Biochemist: The target is a bacterial OB domain-containing protein: MLLEGEISEINTPPNKADQFRELSIWIPETEEHVELTCFMHEVQKAGLEEGSKISIKIEKKFDIDSLTRDLLKPQ

The starting antibody Fv is: VH: EVQLVESGGGLVQPKGSLKLSCATSGFTFSDHKMHWVRQAPGKDLEWVARILISAHGAATYYAASVKDRITISRDDSQSMLYLEMNSLRSEDTAMYYCVRSSHIGIMSYLDFWGQGTTLTVSS VL: EIQMTQTTSSLSASLGDRVTISCRASQDAGGDVNWYQQQPDGAVKLLIYYASNLYSGVPSRFSGSGSGTDYSLTITNLEQEDIATYFCQQKNSDTITFGGGTKLEIK

Structural biologist: All structures and binding effects here are computed, not measured, and may be mistaken.

Biochemist: Numbering sequentially along the antibody's heavy chain (HC) and light chain (LC), what does LC p.Asp28Ser do?

Structural biologist: This mutant is predicted to bind more tightly and becomes the current lead. In CDR-L1, the aspartate rests against target Ala17, near the like charge of target Asp18. Serine hydrogen-bonds to that Asp18 instead, plausibly relieving repulsion. Contacts also shift elsewhere: LC Ser93 gains a backbone hydrogen bond with target Thr12, while LC Lys91 loses its links to target Glu9 and Asn11.

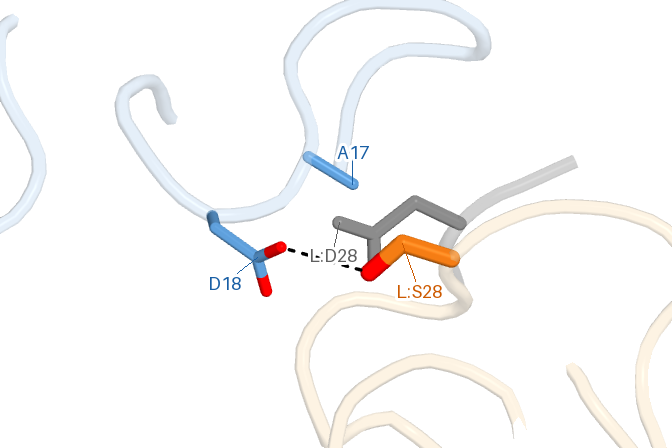
LC p.Asp28Ser is shown near target Ala17 and Asp18, with the old side chain gray, the new one orange and target residues blue. Here and below, any dashes link polar atoms that lie close in one sampled model; the discussion ignores those that don't recur across predictions.

Biochemist: What about HC p.Arg50Asp with LC p.Asn92Asp?

Structural biologist: The pair is predicted to bind more weakly, so neither is kept. HC Arg50 in CDR-H2 forms a salt bridge with target Glu9, whereas aspartate puts a negative charge beside it. In CDR-L3, LC residue 92 gives up its packing against target Pro14. Either change could be costly.

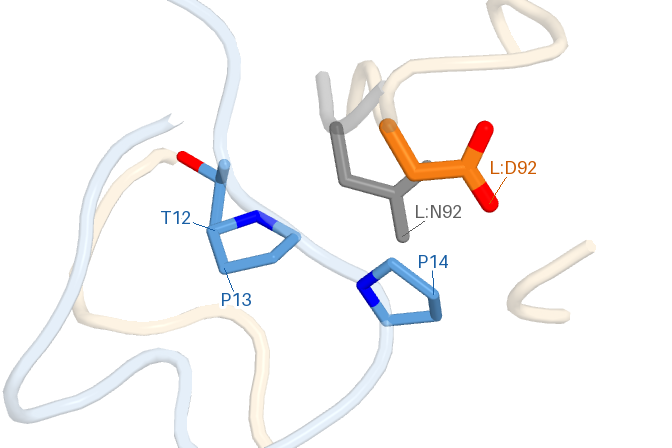
LC p.Asn92Asp is shown with target Thr12, Pro13 and Pro14.

Biochemist: How do HC p.Gly57Ser and HC p.Gly105Tyr fare together?

Structural biologist: They give a mutant predicted to bind far more weakly than the current lead. The CDR-H2 serine packs against target Trp26, which glycine only grazes. In CDR-H3, tyrosine makes just marginal contact around target Glu49, much like the glycine it replaces. These contacts don't explain the drop; perhaps one of the loops needs glycine's small size or flexibility.

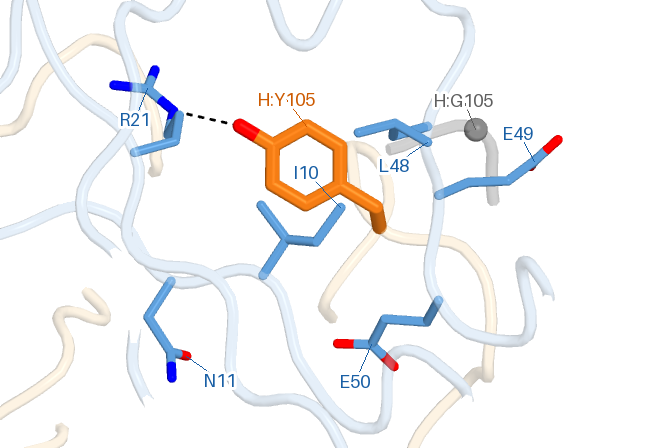
HC p.Gly105Tyr is shown near target Leu48, Glu49 and Glu50, with the old binder superimposed on the new pose.

Biochemist: And HC p.Arg50Lys with LC p.Ala29Arg?

Structural biologist: That mutant is predicted to bind more tightly, and both mutations enter the current lead. Lysine preserves the salt bridge to target Glu9. Where LC Ala29 hardly reaches the target, arginine hydrogen-bonds to target Thr12 and the backbone of Pro13 and Pro14. Its reach is an appealing explanation, though the two mutations aren't separated here.

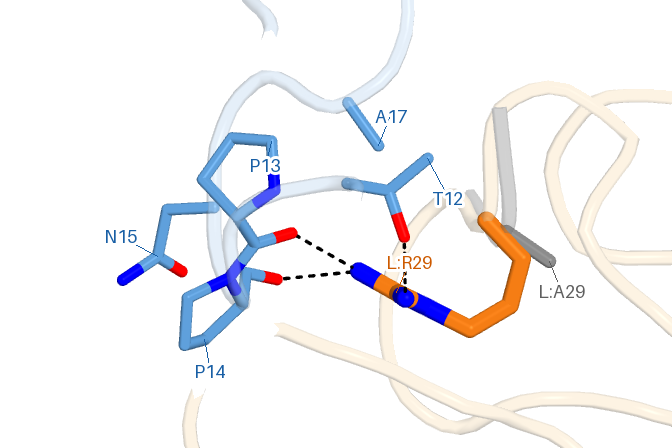
LC p.Ala29Arg is shown with target Thr12, Pro13 and Pro14.

Biochemist: What happens with LC p.Asp94Lys?

Structural biologist: Predicted binding is about the same, so the current lead stands. The CDR-L3 aspartate only brushes target Pro14, while lysine forms salt bridges with target Glu9 and Glu35 and a hydrogen bond to Ser24. However, HC Ile106 loses a backbone hydrogen bond with target Glu50, and HC Met107 stops packing against target Ile10 and Asn11, which may offset the gain.

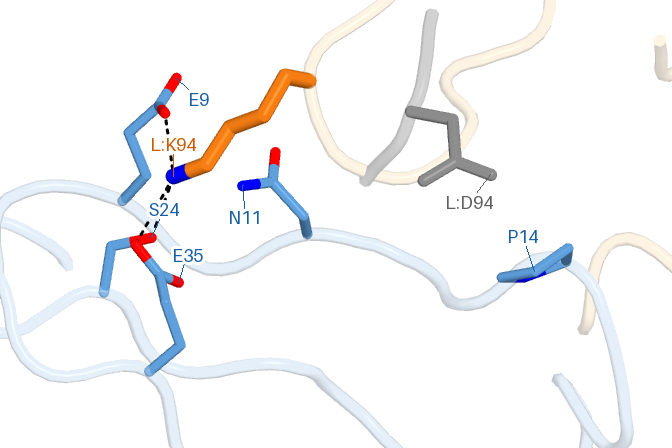
LC p.Asp94Lys is shown with target Glu9, Pro14, Ser24 and Glu35.

Biochemist: What do LC p.Asp32Gly and LC p.Tyr50Ser do?

Structural biologist: With both, the antibody is predicted to bind far more weakly. In the current lead, LC Asp32 in CDR-L1 packs against and hydrogen-bonds to target Thr12, and LC Tyr50 in CDR-L2 hydrogen-bonds to target Arg21. Shortening them probably removes those interactions, but the mutant can't be placed reliably on the target, so its contacts are unknown.

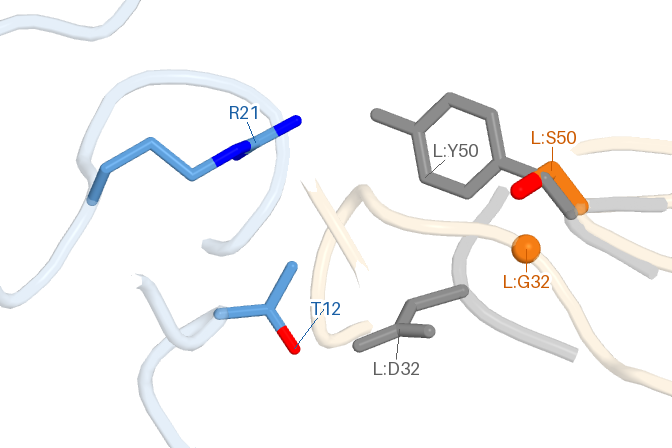
LC p.Asp32Gly and LC p.Tyr50Ser are superimposed on the earlier design's pose, beside target Thr12 and Arg21.

Biochemist: Suppose LC p.Asn92Val accompanies LC p.Asp94Lys?

Structural biologist: This combination is predicted to bind more tightly and becomes the current lead. Lysine again reaches target Glu9, Glu35 and Ser24. Valine packs against target Pro14 as asparagine does, but its nonpolar surface may suit the proline ring better. Since the lysine alone makes little difference, valine appears to tip the balance, although it may need the lysine alongside it.

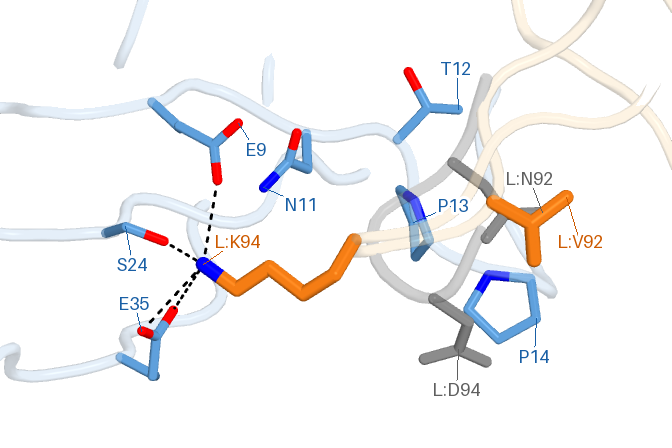
LC p.Asn92Val and LC p.Asp94Lys are shown with target Glu9, Pro14, Ser24 and Glu35.

Biochemist: In the same loop, what about LC p.Lys91Asp and LC p.Ser93Pro?

Structural biologist: Weaker binding is predicted, and both are set aside. LC residue 91 only skims target Thr12 either way, though aspartate adds negative charge facing an acidic target. LC Ser93 hydrogen-bonds to target Glu22 and, backbone to backbone, with Thr12. Proline, lacking both a hydroxyl and a backbone NH, instead packs against target Asn11, Pro13 and Glu22, which may be a poor exchange.

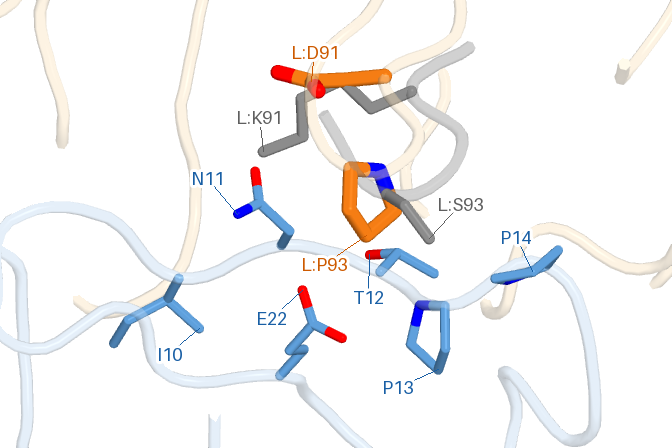
LC p.Lys91Asp and LC p.Ser93Pro are shown with target Asn11, Thr12, Pro13 and Glu22.

Biochemist: How does HC p.His56Asn with LC p.Ser28Asp compare?

Structural biologist: It is predicted to bind about as tightly as the current lead, which stays. In CDR-H2, asparagine retains histidine's hydrogen bond to target Glu6 and packing against Ser8 and Trp26, but loses the Glu6 packing and the backbone bond to target His33. LC Asp28 again sits near target Asp18, so any repulsion there seems tolerable or compensated in this setting.

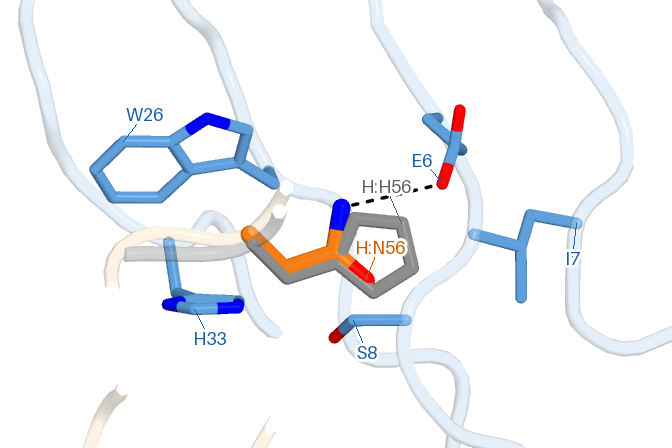
HC p.His56Asn is shown with target Glu6, Ser8, Trp26 and His33.

Biochemist: And next door, HC p.Ala55Ser?

Structural biologist: Predicted binding is essentially unchanged, and alanine stays. Both residues hydrogen-bond to target Trp26 through their backbone, so the added hydroxyl seems to contribute little.

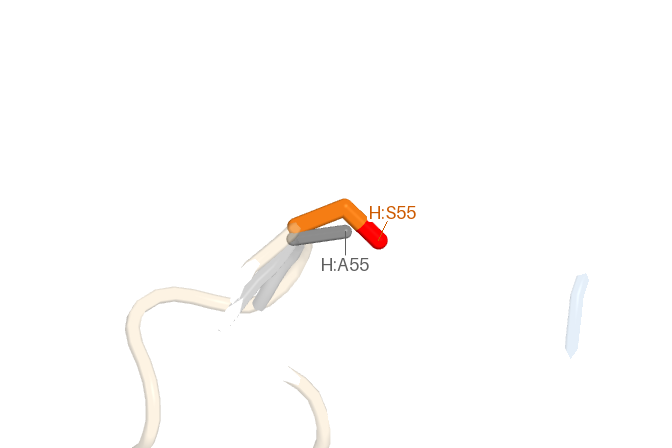
HC p.Ala55Ser is shown with no target residue near enough to be drawn.

Biochemist: What comes of LC p.Ser28Gln with LC p.Asp32Ala?

Structural biologist: This mutant is predicted to bind far more weakly. The current lead hydrogen-bonds to target Asp18 through LC Ser28 and to target Thr12 through LC Asp32; the mutant has no dependable bound arrangement to compare. Both mutants that remove LC Asp32 behave this way, suggesting it matters, although each carries another mutation.

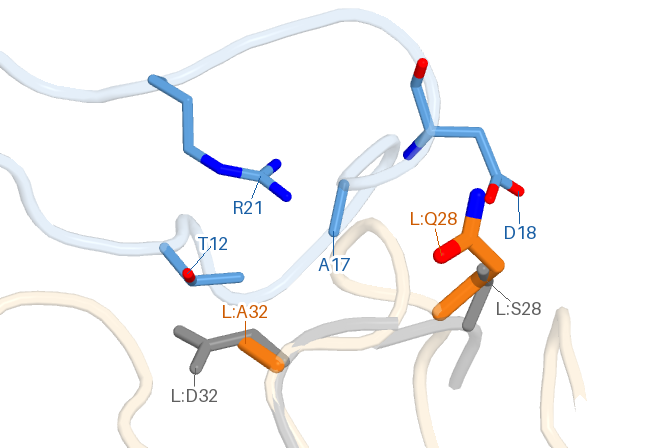
LC p.Ser28Gln and LC p.Asp32Ala are overlaid on the earlier design's pose, near target Thr12, Ala17, Asp18 and Arg21.

Biochemist: What about HC p.Gly105Asp with LC p.Val92Thr?

Structural biologist: The prediction is that it binds more weakly. The backbone hydrogen bond from HC residue 105 shifts from target Glu49 to Glu50, and aspartate brings negative charge toward those glutamates. Threonine still lies against target Pro14 but is more polar than valine. Either could account for the loss.

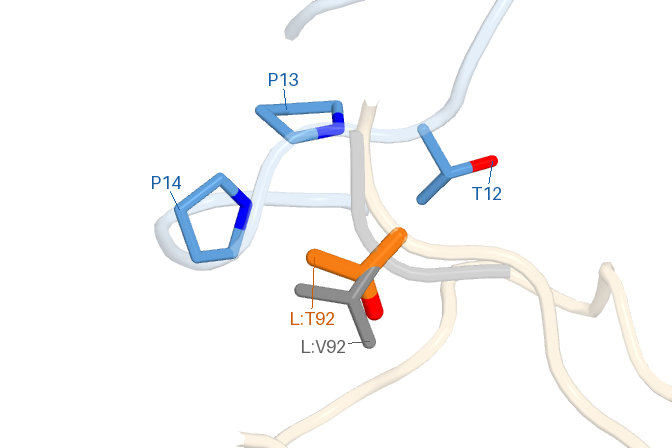
LC p.Val92Thr is shown with target Thr12, Pro13 and Pro14.

Biochemist: And LC p.Arg29Ile with LC p.Ile96Tyr?

Structural biologist: Compared with the current lead, it is predicted to bind more weakly. Isoleucine's side chain cannot donate arginine's hydrogen bonds to the backbone of target Pro13 and Pro14, and it only grazes Thr12 and Ala17. LC residue 96 in CDR-L3 has no consistent target contact in either form, though an indirect effect is possible.

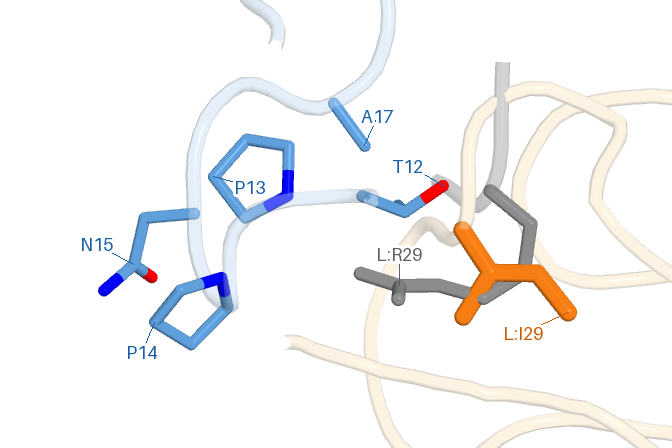
LC p.Arg29Ile is shown with target Thr12, Pro13, Pro14 and Ala17.

Biochemist: How do HC p.Gly105Ile and LC p.Ser28Val turn out?

Structural biologist: Much weaker binding is predicted. The backbone bond at HC residue 105 again moves from target Glu49 to Glu50, and valine replaces serine's hydrogen bond to target Asp18 with packing. HC His103 and Ile106 lose packing against target Glu50 and Ile10, respectively, and LC Tyr50 loses its bond to target Arg21. Despite some new contacts elsewhere, a branched residue may unsettle CDR-H3.

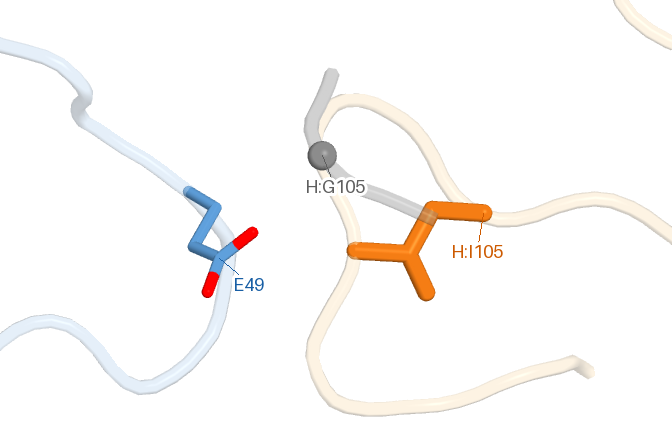
HC p.Gly105Ile is shown with target Glu49.

Biochemist: What does LC p.Arg29Lys do alone?

Structural biologist: It is predicted to bind more weakly, so arginine stays. Lysine keeps the charge but loses the hydrogen bonds to the backbone of target Pro13 and Pro14, making only glancing contact with Thr12, Ala17 and Asp18. This suggests that arginine's guanidinium group, with its spread of hydrogen-bond donors, offers more than positive charge.

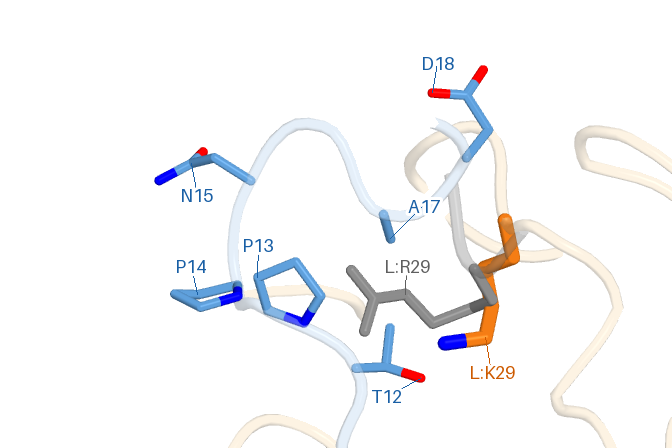
LC p.Arg29Lys is shown with target Thr12, Pro13, Pro14, Ala17 and Asp18.

Biochemist: And LC p.Ser28Ala?

Structural biologist: No appreciable change in binding is predicted, and serine is retained. Alanine gives up the hydrogen bond to target Asp18, while the backbone of LC Gly30 gains one to the same residue. Serine's bond therefore looks dispensable or replaceable.

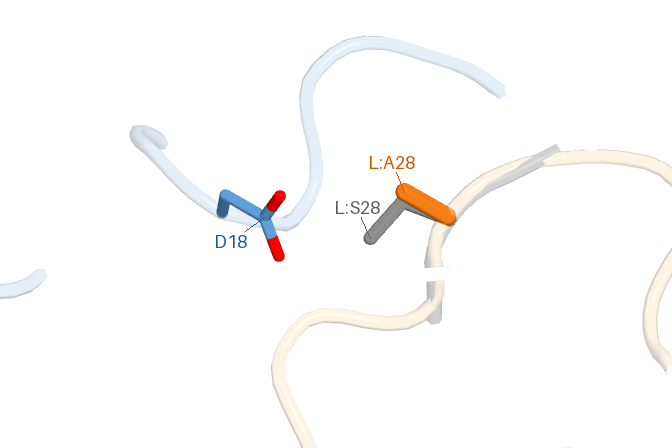
LC p.Ser28Ala is shown with target Asp18.

Biochemist: What about HC p.Gly105Tyr with LC p.Ser28Arg?

Structural biologist: That mutant is predicted to bind far more weakly. Arginine turns serine's hydrogen bond with target Asp18 into a salt bridge, but neighboring LC Arg29 loses its bond to the backbone of target Pro14. Tyrosine loses glycine's backbone bond to target Glu49 and finds no stable contact. Every mutant replacing HC Gly105 is predicted to lose affinity, which points to the glycine, though it is never changed alone.

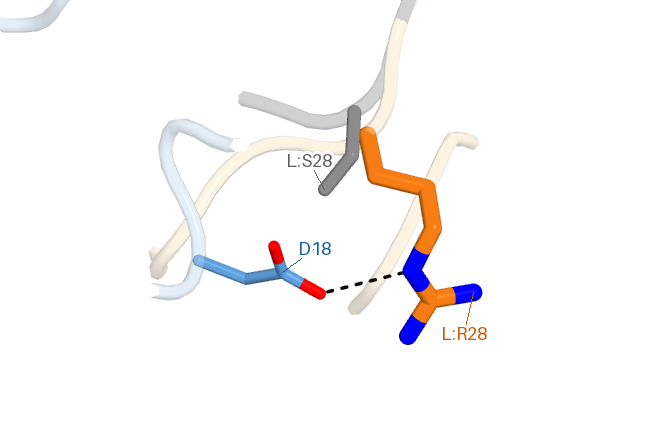
LC p.Ser28Arg is shown with target Asp18.

Biochemist: Which design comes out best overall?

Structural biologist: The current lead, carrying HC p.Arg50Lys with LC p.Asp28Ser, p.Ala29Arg, p.Asn92Val and p.Asp94Lys. It is predicted to bind far more tightly than the starting antibody, with a confidently modelled interface. Its sequence is: VH: EVQLVESGGGLVQPKGSLKLSCATSGFTFSDHKMHWVRQAPGKDLEWVAKILISAHGAATYYAASVKDRITISRDDSQSMLYLEMNSLRSEDTAMYYCVRSSHIGIMSYLDFWGQGTTLTVSS VL: EIQMTQTTSSLSASLGDRVTISCRASQSRGGDVNWYQQQPDGAVKLLIYYASNLYSGVPSRFSGSGSGTDYSLTITNLEQEDIATYFCQQKVSKTITFGGGTKLEIK

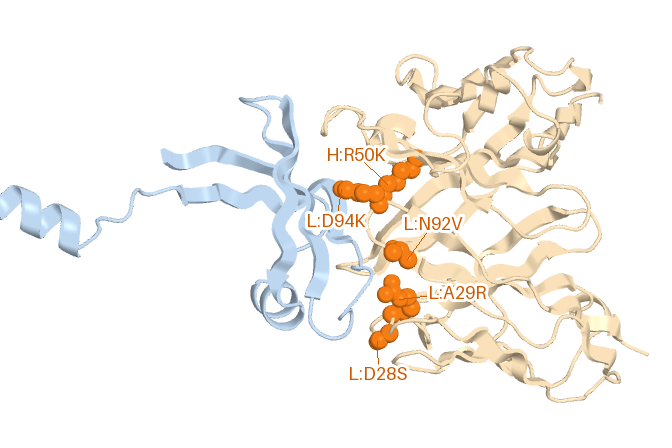
The whole final complex is shown with the target pale blue, the binder pale orange and side chains that differ from the start as orange spheres.

Biochemist: So what does this target want from a binder?

Structural biologist: The predictions favor positive side chains facing its glutamates. HC Lys33, HC Lys50 and LC Lys94 all pair with target Glu9, with HC Lys33 also reaching target Glu50 and LC Lys94 reaching target Glu35. Extra salt bridges alone don't ensure tighter predicted binding, however.

Along the target loop from Thr12 to Pro14, they favor hydrogen bonding from LC Arg29, Asp32 and Ser93, with nonpolar LC Val92 against the proline. A small neutral residue, serine or alanine, suits LC position 28, and LC Tyr50 supplies a hydrogen bond to target Arg21. HC His56 rests against target Glu6, Ser8 and Trp26, where asparagine also seems tolerated, and hydrophobic HC Ile106 meets target Ile10, Met40 and Gln44.

The predictions argue against replacing LC Arg29, even with lysine. With less certainty, because the mutations come in pairs, they also disfavor an acid at HC position 50, proline at LC position 93, trimming LC Asp32 or Tyr50, and putting anything larger in place of HC Gly105.